Substitutions in a nanobody designed against a Xanthomonadales DUF5655 domain-containing protein

Target sequence: MRNRPTTLVDLYKALESIANSLGPIEFVSRQRYILLRSRRVFADVVVMSDALRLAIHLDRIVTHPLIIKTVAEGRQVTVVTKLRTREDLKAVQLLLREAYELSIA

Starting nanobody, numbered sequentially along the chain: QVKLEESGGGLVQAGGSLRLSCAASGRISLFKALGWFRQTPGKERELVAAIEIINGALHYADSVKGRFTISRDNAKSTVYLQMNSLKPEDTAVYYCAAQRVGRRLLYWGPGTQVTVSS

Backbone model:
């Protein structure tokens, strides 16, 4: 017997829970994505058909298997990840904390 | 400060190869990561390849996997980008980038133009 896979709703709720544990955060809804904002936007998420696309705004080069794209502009280095499971989310949660901490500094 | 000097750019026909070099000032142990970004007009700089110095971990953009190889010469504090099977969409300014141990600021080279003609 197989366990049911985690739904995207459950995965998004897990992301929301982790983000709220970081500190005061506003979730700002847009047509295609949700911004995670403290003093400034530190991440955004798109709920896709089969994954969460989580962009994390950092200021350094990161090598991580879940990163599908990295872009730089000014001092900002944004890593884009594609998350399908709670394990994927756990694997990037320290990066999300780092981005939050940069955003309130 | 860190000085980065790129070389090896130029004009090449599609299907051809180029090798970029980036010499960094100081010992290789000063760096947490070294890598290559590229930029076309109107777009942000996108990571092409990076290497973490201590653990040797590599990262490549999906668009260059199997065609590009990042390598290093620790004694010369130099990273290389071997670019094979070049395509017109690889046309860009290529920037060497460095992250120092203990620093958050990225350091950039002046960039070298790579032009791939069809």
């Amino acid at each position: 017997m197989r366990n049911r896979p985690t739904t995207l709703v459950d995965l998004y709720k897990a992301l929301e829970s982790i983000a709220n544990s970081l500190g005061p955060i506003e979730f700002v809804s847009r047509q295609r994505y949700i911004l995670l904002r403290s003093r400034r936007v530190f991440a955004d998420v798109v709920v896709m058909s089969d994954a969460l696309r989580l962009a994390i705004h950092l200021d350094r080069i990161v090598t991580h298997p879940l990163i599908i794209k990295t872009v730089a502009e000014g001092r900002q280095v944004t890593v884009v990840t594609k998350l399908r499971t709670r394990e994927d989310l756990k694997a990037v949660q320290l990066l999300l904390r780092e981005a939050y901490e940069l955003s309130i500094a | 400060q860190v000085k980065l000097e790129e070389s090896g750019g130029g004009l090449v026909q599609a299907g051809g190869s180029l090798r970029l070099s980036c010499a960094a000032s100081g010992r290789i142990s000063l760096f947490k990561a070294l890598g290559w970004f590229r930029q076309t007009p109107g777009k942000e700089r996108e990571l092409v390849a990076a290497i973490e110095i201590i653990n040797g971990a590599l990262h490549y953009a999906d668009s260059v996997k199997g065609r590009f190889t990042i390598s290093r010469d620790n004694a010369k504090s130099t990273v290389y980008l071997q670019m094979n099977s070049l395509k017109p969409e690889d046309t860009a300014v290529y920037y060497c980038a460095a992250q120092r141990v203990g620093r958050r600021l990225l350091y950039w080279g002046p960039g070298t133009q790579v032009t791939v003609s069809s």

All structures and outcomes described here are computational predictions, assessed at the binding interface rather than measured.

Trial 1 introduces R104K and L106V into CDR3 of the starting design, the initial template, and gives a poorer predicted binder. Binder R104 forms salt bridges with target D59 and E98, whereas lysine only rests against D59. Binder L106 lies against target I61 and V77, but the shorter valine reaches only I61. Either loss could contribute.

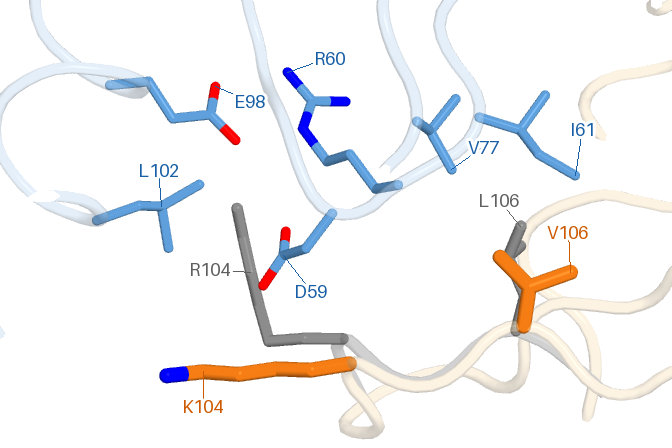
R104K and L106V near target D59, I61, V77 and E98, with old side chains in gray, new ones in orange and target residues in blue. These views use one predicted model apiece and draw its polar contacts as dashes; a bond that most other predictions lack is treated as absent in the text.

Trial 2 combines L105A and L106G, and the result is a much poorer predicted binder. In the template, binder L105 leans on target R75 beside the hydrophobic contacts of L106. The variant cannot be placed reliably on the target, so the removal of nonpolar surface is only a possible explanation.

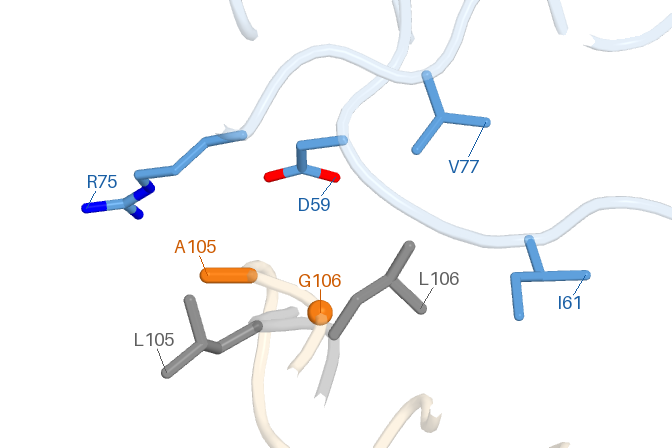
L105A and L106G with target I61, R75 and V77.

In trial 3, L106F alone makes a poorer predicted binder. Phenylalanine still meets target I61 and V77, and binder Q99 gains a hydrogen bond to the target D59 backbone. However, binder R104 loses its salt bridge with target E98, and binder H59 leaves target I67. The bulkier ring may fit only by disturbing other parts of the interface.

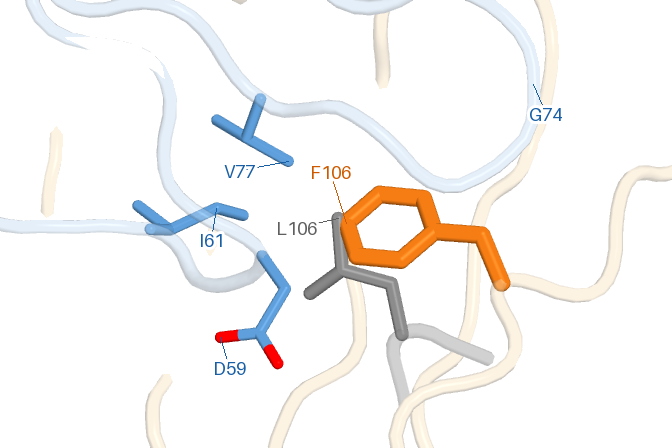
L106F with target D59, I61 and V77.

Trial 4, with R104Y and L106Y, yields a much poorer predicted binder. Large aromatic side chains replace both the charge facing target D59 and E98 and the leucine against target I61 and V77. No dependable binding arrangement emerges, leaving the role of each tyrosine unresolved.

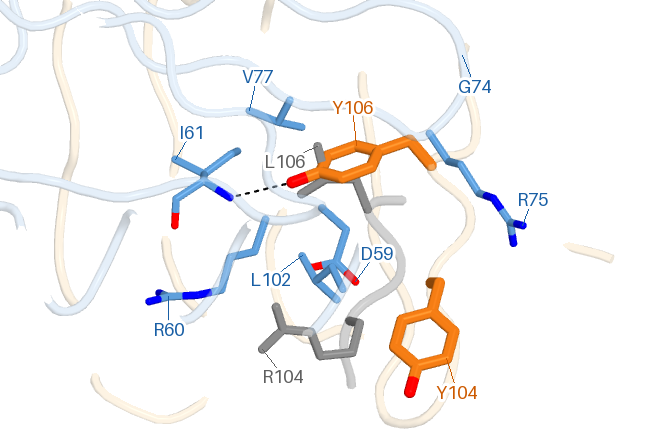
R104Y and L106Y with target D59, I61 and V77.

Trial 5 pairs K32D in CDR1 with R104H and produces a poorer predicted binder. Binder K32 sits near the similarly charged target R60, and aspartate removes that pairing without forming a lasting contact. Binder H104 hydrogen-bonds to target D59 and touches R60 but lacks the arginine's salt bridges, a loss that may outweigh any relief at position 32.

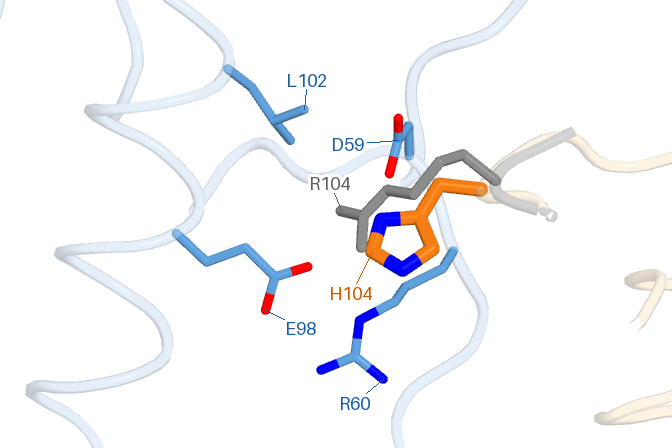
R104H with target D59, R60 and E98.

Trial 6 makes K32E in CDR1 and V101A in CDR3, giving a better predicted binder that becomes the template. Neither new side chain holds a consistent contact with the target, nor does the original V101. Relief of repulsion between binder K32 and target R60, this time with R104 retained, is a plausible cause, although a contribution from V101A cannot be excluded.

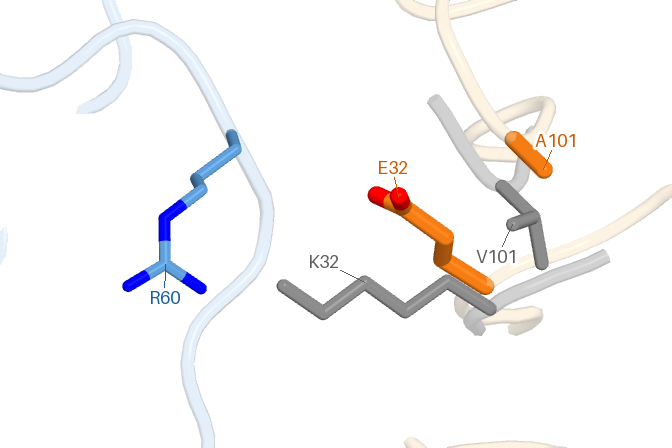
K32E and V101A with target R60.

In trial 7, the CDR2 substitutions A50R and E52D give a much poorer predicted binder. Binder A50 only grazes target I61 and T63, while binder E52 hydrogen-bonds to the side chain and backbone of T63. Arginine may crowd this site and aspartate may fall short of T63, but the variant's placement is too uncertain to tell.

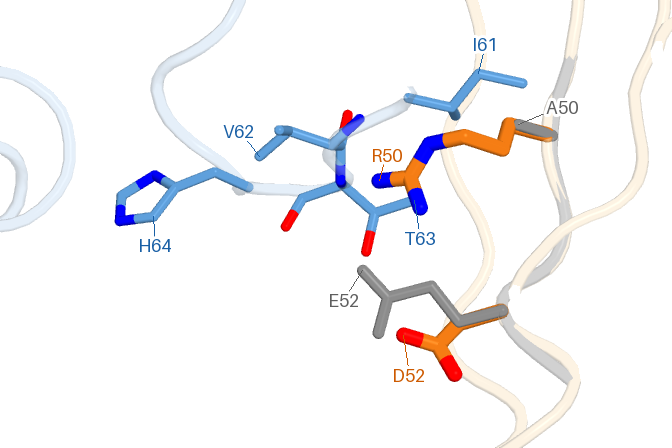
A50R and E52D, superimposed on the template's pose, with target I61, V62 and T63.

Trial 8 combines A33G in CDR1 with H59N in CDR2, and a poorer predicted binder results. Glycine removes the methyl group that binder A33 sets against target I61. Asparagine exchanges the histidine's contacts with target T63 and I67 for a hydrogen bond to the target V62 backbone, which apparently does not make up for the combined loss of packing.

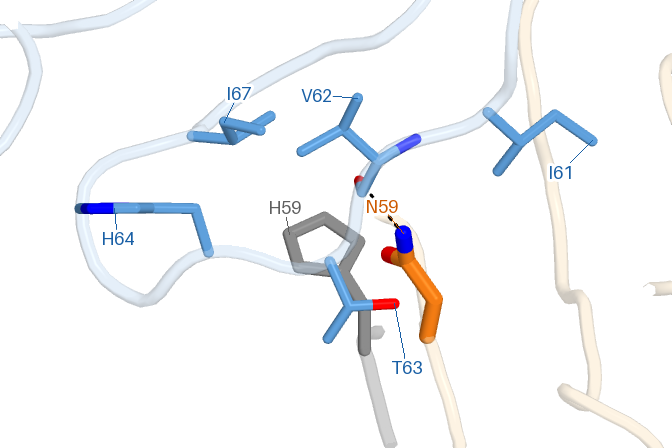
H59N with target V62, T63 and I67.

In trial 9, Q99N in CDR3 makes a better predicted binder and is carried into the template. Binder Q99 simply lies against target R60. Asparagine keeps that contact and adds hydrogen bonds to the backbone of target D59 and I61, suggesting that the shorter side chain positions its amide better along this loop.

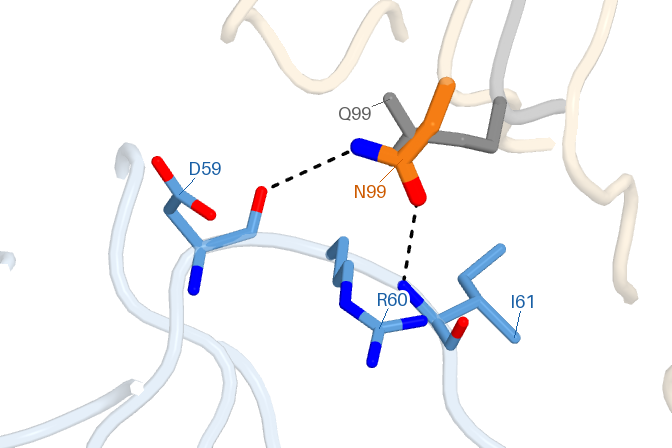
Q99N with target D59, R60 and I61.

Trial 10 introduces N99M and L105Y, and the variant is a much poorer predicted binder. Methionine still touches target R60 but cannot reproduce the asparagine's hydrogen bonds, while tyrosine stays against target R75. The nanobody also shifts: its A33 and F37 leave target I61, and its E52 loses the bond to the target T63 backbone. Either substitution could drive this movement.

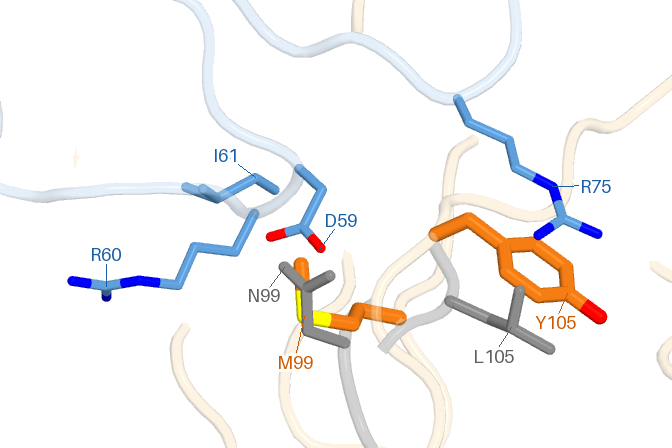
N99M and L105Y with target D59, R60, I61 and R75.

With L34W in CDR1 and L106R, trial 11 gives a poorer predicted binder. Binder L34 brushes target I61 and L106 rests on it, but neither replacement stays in contact with the target. Binder L105 moves onto I61 and forms a backbone hydrogen bond with target D59, while binder N99 loses its bond to D59 and binder R104 approaches the positive target R75. A charged residue at 106 probably suits this hydrophobic patch badly.

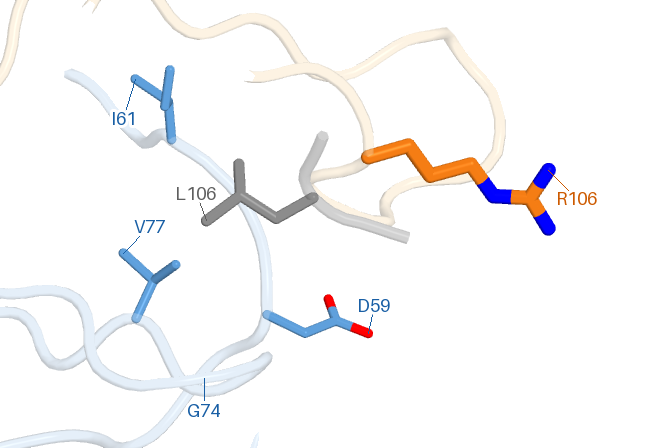
L106R with target D59, I61 and V77.

Trial 12 tests A97P and R104K in CDR3 and gives a comparable predicted binder, so the template is unchanged. Proline, like alanine, only skims target I61. Lysine forfeits the salt bridges with target D59 and E98, and binder E52 and N99 lose hydrogen bonds to the target backbone. New framework contacts, from binder F37 to target T70 and from binder W108 to the target G74 backbone, may compensate. The salt bridges of R104 thus appear dispensable in some settings.

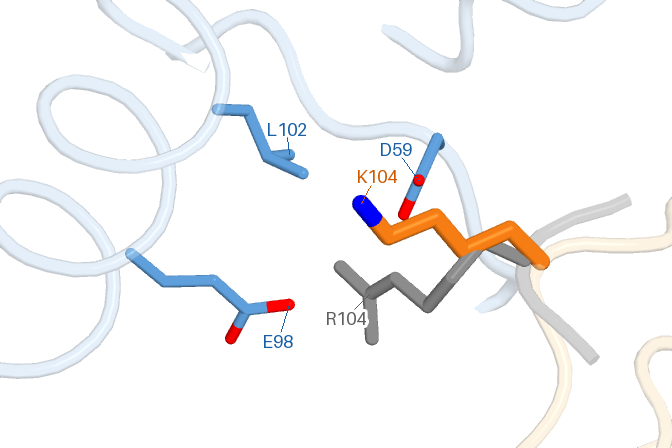
R104K with target D59 and E98.

In trial 13, L105G gives a better predicted binder, which becomes the template. Glycine gives up the leucine's contact with target R75 and only brushes target D59. Binder L106 now reaches target R60, although binder E46 leaves target K69 and binder N99 loses its bond to the D59 backbone. The contacts alone do not explain the gain, but a more flexible CDR3 may seat L106 better.

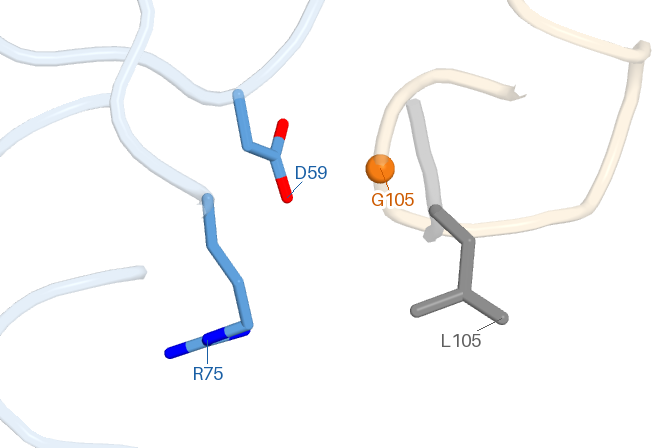
L105G with target D59 and R75.

Trial 14 makes N99D, producing a much poorer predicted binder. Aspartate retains both the contact with target R60 and a hydrogen bond to the target I61 backbone, so the contacts offer no clear reason. A negative charge may be costly to bury near target D59, even with R60 close by.

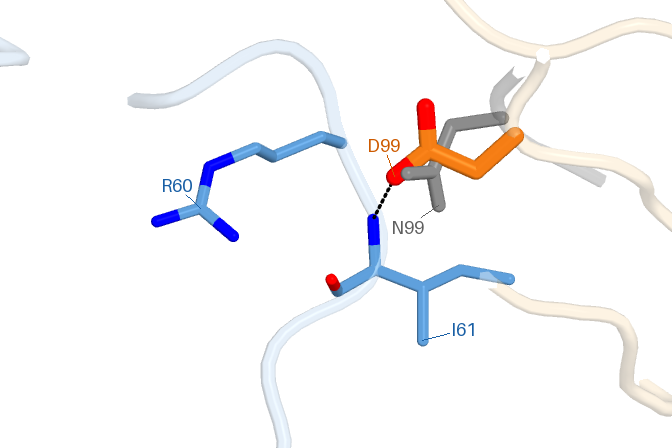
N99D with target R60 and I61.

In trial 15, E52Q leaves an essentially equivalent predicted binder and is not retained. Glutamine still lies against target T63 but trades the glutamate's hydrogen bonds to that residue for bonding to the target I61 backbone. A polar side chain of this length seems to serve with or without a charge.

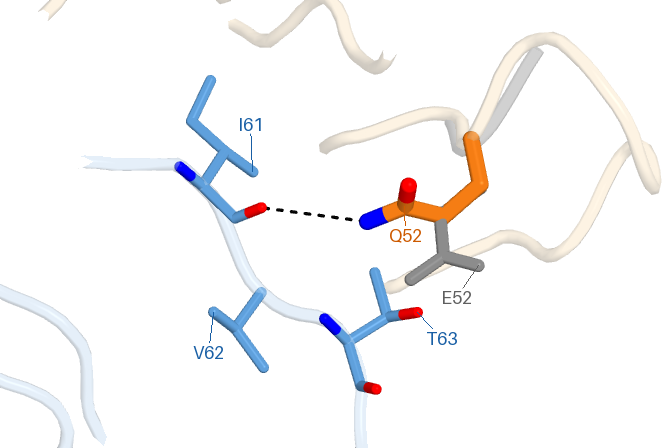
E52Q with target I61, V62 and T63.

Trial 16 pairs A33K with N99L and yields a much poorer predicted binder. Lysine keeps contact with target I61 and hydrogen-bonds to its backbone, but brings a positive charge near target R60. Leucine touches R60 without the asparagine's hydrogen bond. Binder E52 also loosens from target T63, and binder L106 leaves R60. Repulsion and the missing amide may both contribute.

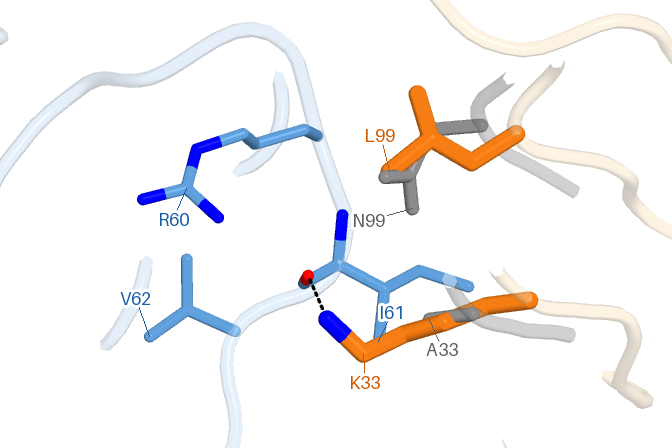
A33K and N99L with target R60, I61 and V62.

The best design is the template from trial 13, carrying K32E, Q99N, V101A and L105G. It is a much better predicted binder than the starting nanobody, and its interface is modelled with confidence.

Final sequence: QVKLEESGGGLVQAGGSLRLSCAASGRISLFEALGWFRQTPGKERELVAAIEIINGALHYADSVKGRFTISRDNAKSTVYLQMNSLKPEDTAVYYCAANRAGRRGLYWGPGTQVTVSS

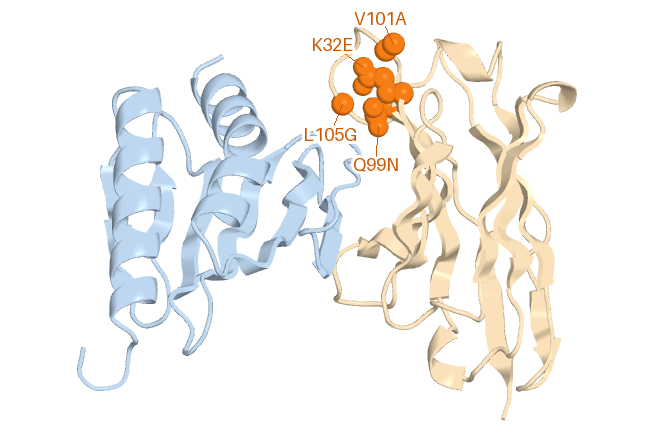
The final complex, with the target in pale blue, the binder in pale orange and side chains that differ from the start as orange spheres.

The predictions favor a binder that covers target I61 with nonpolar side chains, here A33, F37 and L106. Leucine at 106 also reaches target R60 and V77, and every variant replacing it fares worse. Along the target loop from D59 to T63, the preferred partners are a short neutral amide at binder position 99, glutamate or glutamine at 52 and histidine at 59. Binder R104 pairs with target D59, though lysine is tolerated alongside A97P, and glycine is favored over leucine at 105. The framework, which these trials leave untested, supplies backbone hydrogen bonds from binder R45 and L47 to target A72 and T70, with binder E44, E46 and W108 resting on the same strand. The predictions argue against positive charge near target R60 at binder positions 32 and 33, acidic or hydrophobic residues at 99, and smaller, aromatic or charged replacements at 106, although several of these preferences rest on paired substitutions.